Biochemist: What surface does this nanobody cover on its target, the UPF0102 protein C4562_06755 from an Actinomycetota bacterium? Here are the sequences.

Target: MINKELGKQGEAMACLLLKRQGFSILCRNYANRIGEIDVIAKKGNTLVFCEVKTRNNTNYGQPFEAVSSHKQKTINRLALMFLQRHPELLDYEIRFDVVSILFNGKKHNIFHIENAF

Starting nanobody: DVQLVESGGGLVNPGGSLRLSCAASGRTFSDLSMGWFRQAPGKEREFVVAIDRDGNTFDAVSLEGRFTISRDNAKNTVYLQINSLRPEDTAVYYCASIRRRHAVLGAIPGALDYWGQGTLVTVSS

Predicted starting complex, target first:
């Protein structure tokens, strides 16, 4: 329950971050039976598939978990499915990014890792 | 321009293994993403596996991890290791490339710039 609210808030913050960087949001929560991509965005000739991670960290100093190799493969499969339905995007540079958001009470830190995988 | 030449095809027994090679000629091999496709008689060409310049790989789920791609930039060569061969693996295997693209795009034939002539793999029934 609270984790779902945190995830929704983090996803909205990730979209705002990407928009401030000049990206257009193409899709949120692109999903099917095999999994989900949180945000798909584009800017110029760059197409980004973004995983959004949120954590309410009371153990300050702990690192964010890396995206597992299984999750990476799932995201890659979903990205392929998306691209097959959008042939106009095949000439784009493809990136897989991670936006990590650490909530600490009423404060937050955002970490944007470009080309995470 | 890049020229791709596949080799290593032949007749193999079921359950066996085979290693295919794709030699690239031309400049900038280290910038290429490389992929393997195959085409069985009477069927459409299908994606097998791809590797990009950073070493990320992407393989077809239906092939159950039996196909492994690797690259040797010093030899301008990409390899396909095929294990646990089955009669349904009989096909012409093609090497293909795209410039500076993520391995995921290797799975889309329309995104590929250069193609080899193919090498035939026959698995006895």
């Amino acid at each position: 329950m609270i984790n779902k609210e945190l995830g929704k808030q983090g996803e909205a913050m990730a979209c705002l971050l990407l928009k401030r960087q000049g990206f257009s949001i193409l899709c949120r929560n692109y999903a099917n039976r095999i999994g989900e991509i949180d945000v798909i965005a584009k800017k110029g000739n760059t197409l980004v598939f973004c995983e959004v991670k949120t954590r309410n960290n009371t153990n300050y100093g702990q690192p964010f978990e890396a995206v597992s190799s299984h999750k990476q493969k799932t995201i890659n499969r979903l990205a392929l499915m998306f691209l097959q339905r959008h042939p106009e995007l095949l000439d784009y540079e493809i990136r897989f990014d991670v936006v990590s958001i650490l909530f600490n009470g009423k404060k937050h830190n955002i970490f944007h890792i470009e080309n995470a995988f | 321009d890049v020229q791709l030449v596949e080799s290593g095809g032949g007749l193999v027994n079921p359950g066996g293994s085979l290693r295919l090679s794709c030699a690239a000629s031309g400049r900038t091999f280290s910038d290429l993403s490389m992929g393997w496709f195959r085409q069985a008689p009477g069927k459409e060409r299908e994606f097998v596996v791809a590797i990009d310049r950073d070493g990320n790989t992407f393989d077809a789920v239906s092939l159950e991890g039996r196909f492994t791609i690797s690259r040797d930039n010093a030899k301008n060569t990409v390899y396909l290791q095929i294990n646990s061969l089955r009669p349904e693996d009989t096909a012409v295997y093609y090497c293909a490339s795209i410039r500076r693209r993520h391995a995921v795009l290797g799975a889309i034939p329309g995104a590929l710039d250069y193609w080899g002539q193919g090498t035939l793999v026959t698995v006895s029934s």

Structural biologist: It covers a patch of helix, strand and loop. In CDR2, the binder's Phe58 lies against the target's helical Asn76, Arg77 and Leu80, while CDR3 reaches Leu80, Leu90 and the strand residues Ile94 and Phe96. Numbering is sequential along each chain, with no antibody scheme. All structures and binding effects here are computed, not measured.

Biochemist: With the starting design as the reference, what about Arg100 to Val, Arg101 to Tyr and Val104 to Leu in CDR3?

Structural biologist: That ranks far lower, with no reliable placement on the target. Val104 sits against the target's Asn76, Leu80 and Phe96, where leucine may be too long. The arginines make little contact, but their charges go too, so the cause is unresolved.

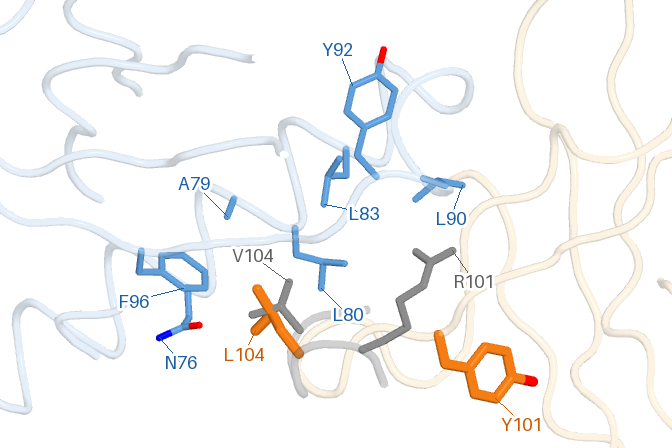
Val104 to Leu and Arg101 to Tyr near the target's Asn76, Leu80 and Phe96, with old side chains gray, new ones orange and target residues blue. These views use one predicted model apiece and draw its polar contacts as dashes; only those that persist from model to model count as bonds in the text.

Biochemist: And Arg100 to Gly, Arg101 to Met and Leu105 to Tyr?

Structural biologist: Predicted affinity is far lower, and the binding position is again uncertain. Tyrosine might crowd the target's Ile94, which Leu105 touches, or glycine might loosen the loop.

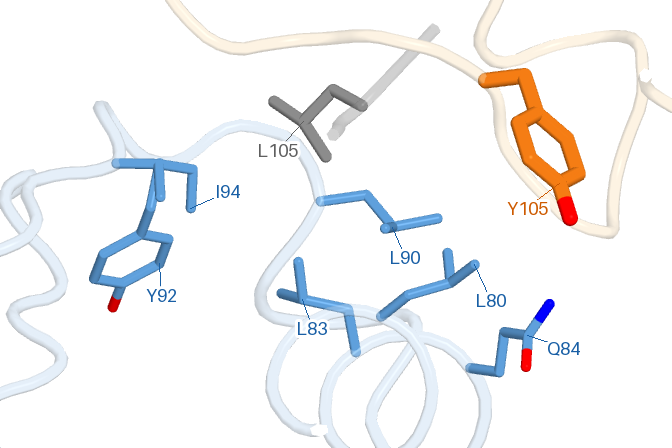
Leu105 to Tyr, laid onto the reference pose, near the target's Leu90, Tyr92 and Ile94.

Biochemist: What does Phe58 to Tyr do alone?

Structural biologist: It ranks worse and yields no dependable pose. The only addition is a hydroxyl, which I infer is poorly accommodated where the ring meets the target's Asn76, Arg77 and Leu80.

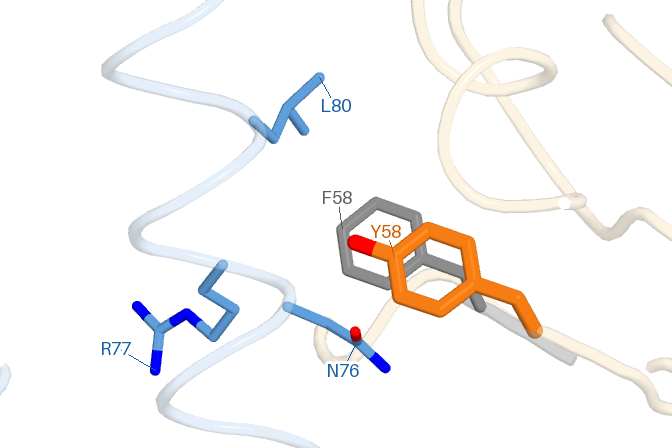
Phe58 to Tyr beside the target's Asn76, Arg77 and Leu80.

Biochemist: How about Asn56 to Lys in CDR2, with Ile98 to Met in CDR3?

Structural biologist: The pair ranks far higher and becomes the reference. Asn56 only grazes the target's Phe117, whereas lysine's longer chain rests against it. Neither residue at 98 holds a steady contact. Lysine's reach is a plausible explanation, though methionine could contribute indirectly.

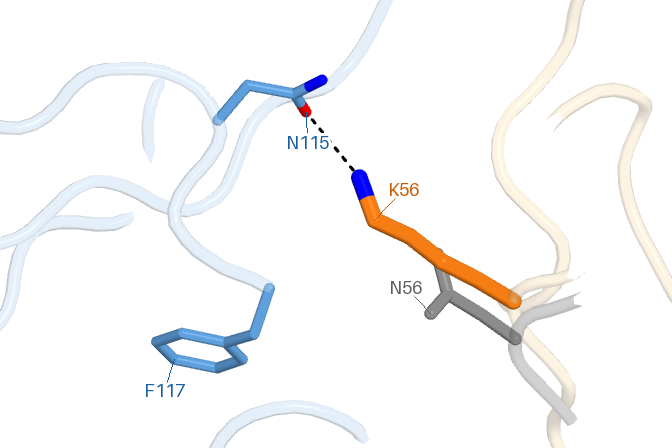
Asn56 to Lys near the target's Asn115 and Phe117.

Biochemist: What happens with Arg101 to Leu?

Structural biologist: By the model, it is far less likely to bind. In the current reference, Arg101 hydrogen bonds to the target backbone at Leu90 and Tyr92 and leans on Asp91. Leucine's side chain cannot form such bonds and just brushes Glu93. The binder's Val104 also loses the target's Ile94. Arg100 takes over at Leu90 and Asp91, and Lys56 bonds to the Phe117 backbone, apparently without compensating.

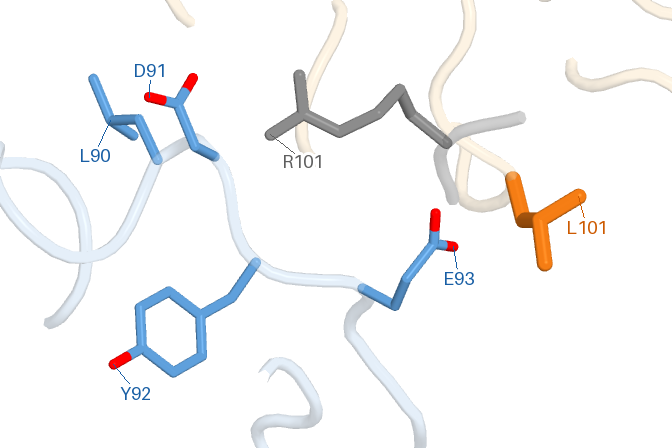
Arg101 to Leu beside the target's Leu90, Asp91, Tyr92 and Glu93.

Biochemist: Take Arg100 to Pro, Leu105 to Asn and Ile108 to Gln.

Structural biologist: This step ranks far worse, with no trustworthy pose. Leu105 and Ile108 cover the target's Ile94, Leu80 and Leu90, greasy residues that probably suit polar amides poorly. Proline could also distort CDR3.

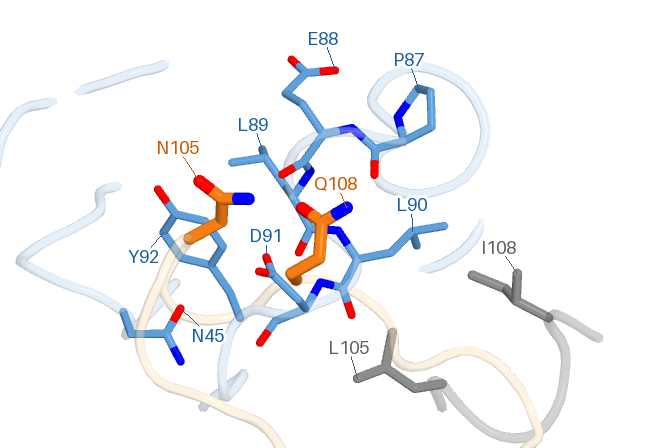
Ile108 to Gln and Leu105 to Asn, laid onto the reference pose, near the target's Leu90, Asp91 and Tyr92.

Biochemist: And Phe58 to Tyr with Ala107 to Gly?

Structural biologist: Predicted affinity falls far below the reference, and the placement is uncertain. Both original residues touch the target's Leu80. Glycine removes a methyl group there, possibly compounding the tyrosine's cost.

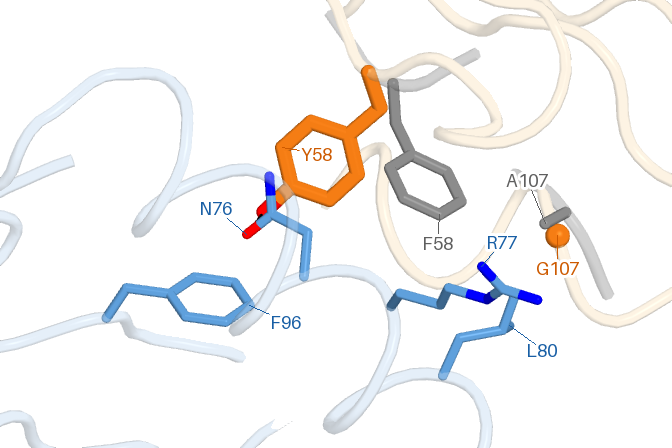
Phe58 to Tyr and Ala107 to Gly near the target's Asn76, Arg77 and Leu80.

Biochemist: What if Phe58 to Tyr comes with Met98 to Ile and Arg99 to Glu?

Structural biologist: That ranks far lower. Tyr58 keeps the target's Asn76 but loses Arg77 and Leu80. The binder's framework Val61 also leaves Arg77, while Ala111 gains Leu90. Positions 98 and 99 have no steady contact before or after, though reversing a charge could still matter.

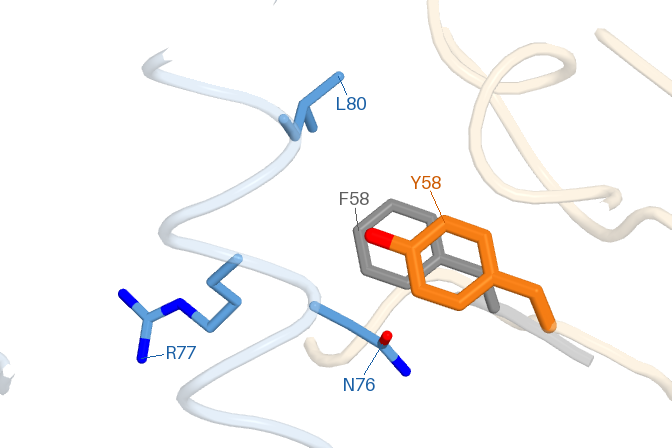
Phe58 to Tyr with the target's Asn76, Arg77 and Leu80.

Biochemist: How do Lys56 to Arg, Phe58 to Trp and Leu105 to Glu fare?

Structural biologist: Together they rank far worse, and the binder shifts. Arg56 only skims the target's Asn115 and Phe117. Trp58 retains Asn76 and Arg77 but misses Leu80, and Glu105 puts a charge against hydrophobic Ile94. The binder's Val61 loses Arg77, and Arg101 loses Leu90 and Asp91. Any of these mutations could be responsible.

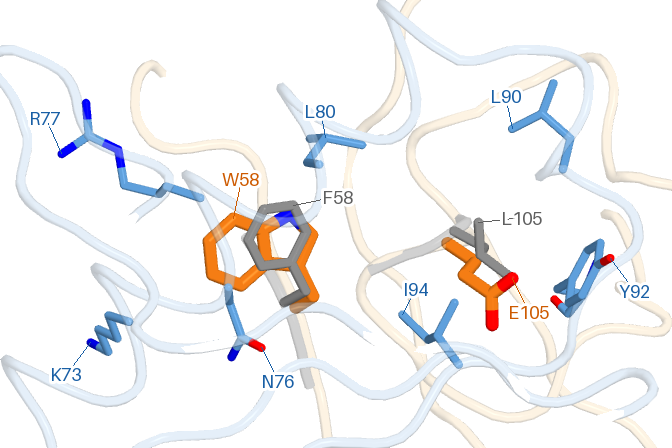
Phe58 to Trp and Leu105 to Glu near the target's Asn76, Arg77, Leu80 and Ile94.

Biochemist: And Phe58 to Val with Leu105 to Met?

Structural biologist: The model finds it less likely to bind. Methionine still meets the target's Ile94, but valine seems too short to replace the ring and scarcely reaches Asn76. The binder's Arg101 lets go of Leu90, Asp91 and Tyr92, although Arg100 picks up Leu90 and Asp91, and Lys56 bonds to the Asn115 backbone.

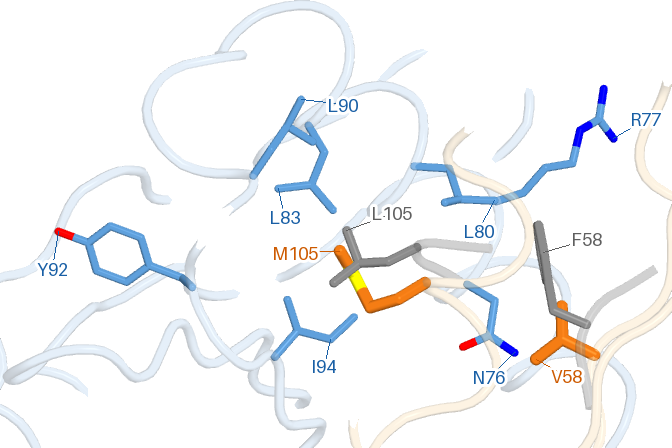
Leu105 to Met and Phe58 to Val near the target's Asn76, Arg77, Leu80 and Ile94.

Biochemist: What about Ser33 to Thr in CDR1, plus Ala103 to Pro and Gly110 to Glu in CDR3?

Structural biologist: Predicted affinity is higher, so this is the new reference. None of these positions steadily touches the target, before or after. Lys56 gains a hydrogen bond to the target's Phe117 backbone, but contacts explain little here. Adding proline and removing glycine might stiffen CDR3 helpfully.

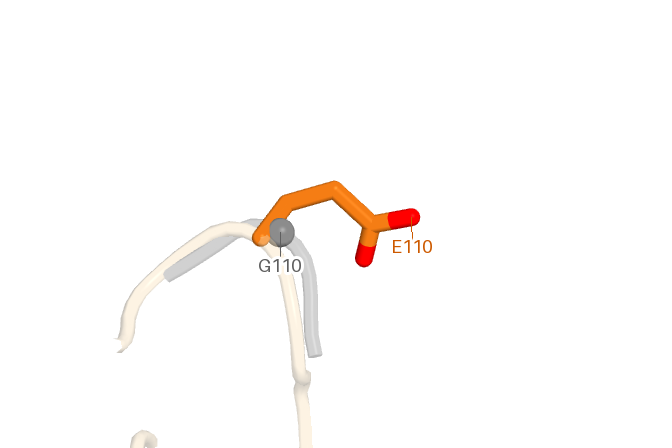
Gly110 to Glu, with no target residue close enough to draw.

Biochemist: What does Ala111 to Leu do?

Structural biologist: It ranks better and is carried forward in the reference. Alanine has no steady contact, while leucine lightly touches the target's Leu90, perhaps extending the hydrophobic cover. Lys56's new hydrogen bond disappears, so that bond seems dispensable.

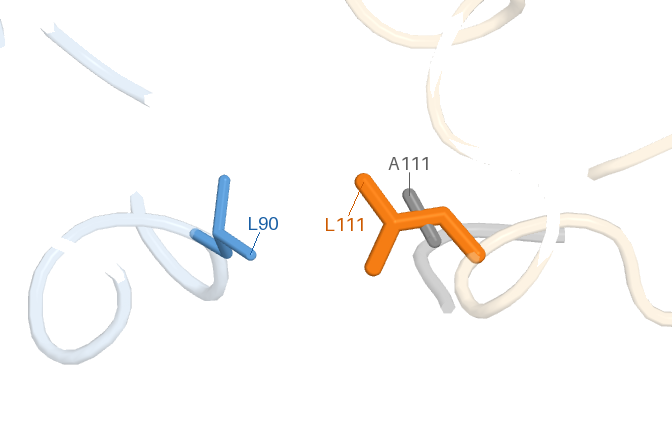
Ala111 to Leu beside the target's Leu90.

Biochemist: And His102 to Trp, Val104 to Ile and Leu111 to Thr?

Structural biologist: The combination ranks far lower. His102 lies on the target's Ile94 and Phe96 and bonds to the Phe117 backbone. Tryptophan instead lies on Glu93 and Ile94, bonding to the Ile94 backbone. Val104 contacts Asn76, Leu80, Ile94 and Phe96, but isoleucine keeps only Asn76, and Thr111 misses Leu90. The binder also loses Lys56's packing on Phe117, Arg99's salt bridge to Glu93 and Arg101's bond to Leu90, while Arg100 engages Leu90 through Tyr92. Extra bulk at 102 and 104 may unseat the loop.

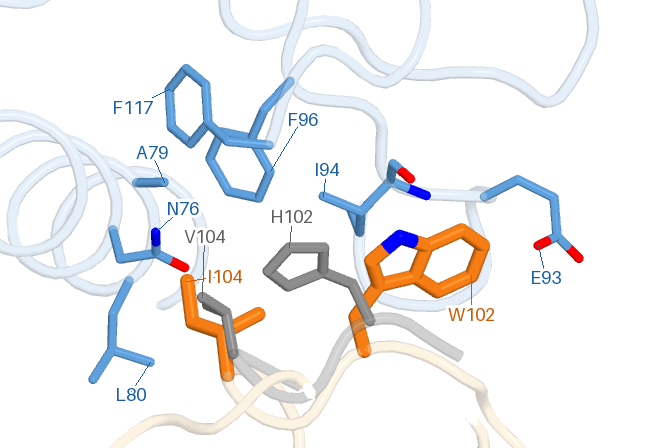
Val104 to Ile and His102 to Trp near the target's Asn76, Leu80, Ile94 and Phe96.

Biochemist: What about Leu105 to Ile by itself?

Structural biologist: Predicted affinity is lower. Both side chains touch the target's Ile94, but the binder's Ile108 loses Leu90. Branching closer to the backbone may nudge the loop, which suggests that shape matters alongside hydrophobicity.

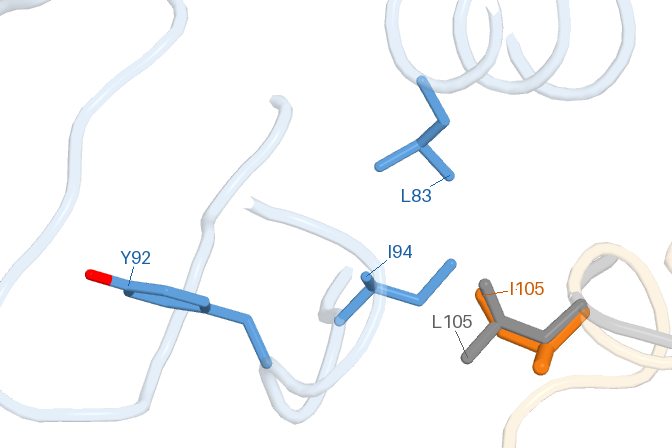
Leu105 to Ile near the target's Leu83, Tyr92 and Ile94.

Biochemist: And Phe58 to Met, Leu105 to Phe and Ala107 to Ile?

Structural biologist: It is far less likely to bind, by the model, and has no convincing pose. Methionine removes the ring from the target's helix, while the other mutations add bulk at Ile94 and Leu80. Poor fit is plausible, but I cannot separate their effects.

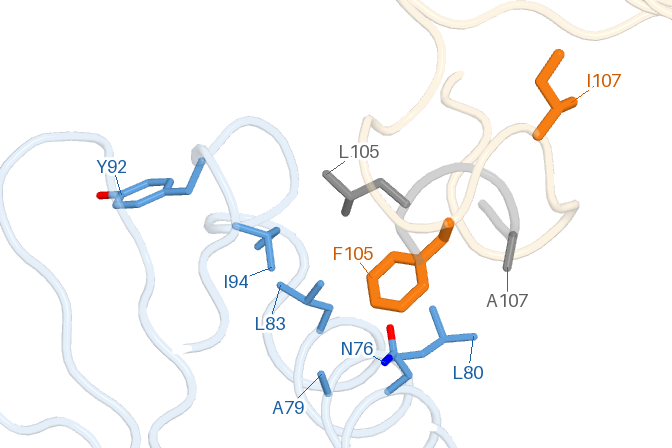
Leu105 to Phe and Ala107 to Ile near the target's Leu80, Leu83 and Ile94.

Biochemist: Which design is best overall?

Structural biologist: The one combining Ser33 to Thr, Asn56 to Lys, Ile98 to Met, Ala103 to Pro, Gly110 to Glu and Ala111 to Leu. It ranks far above the start, with a confidently predicted interface.

Final nanobody: DVQLVESGGGLVNPGGSLRLSCAASGRTFSDLTMGWFRQAPGKEREFVVAIDRDGKTFDAVSLEGRFTISRDNAKNTVYLQINSLRPEDTAVYYCASMRRRHPVLGAIPELLDYWGQGTLVTVSS

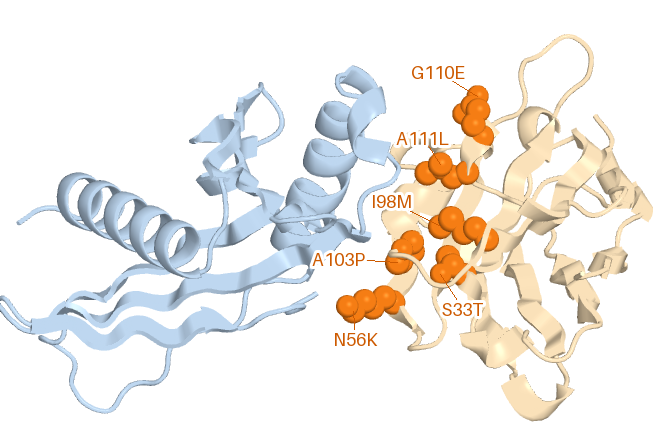
The final complex, with the target pale blue, the binder pale orange and side chains that differ from the start as orange spheres.

Biochemist: So what does this target want from a binder?

Structural biologist: The predictions favor closely fitted, mostly nonpolar cover over its Leu80, Leu90, Ile94 and Phe96. The binder supplies that with Phe58's plain ring, His102, compact Val104 and Ala107, and aliphatic Leu105 and Ile108, with Leu111 at the edge. Around this core, the favored design has Lys56 against the target's Phe117, Arg101 bonding to the Leu90 and Tyr92 backbone, and salt bridges from Asp59 to the target's Arg77 and from Arg99 to its Glu93.

The clearest mutations to avoid are Phe58 to Tyr, Arg101 to Leu and Leu105 to Ile, each ranking lower alone. Bulkier or more polar core residues also look unfavorable, though that evidence comes mostly from combinations. The predicted gains come from keeping the core and changing its surroundings.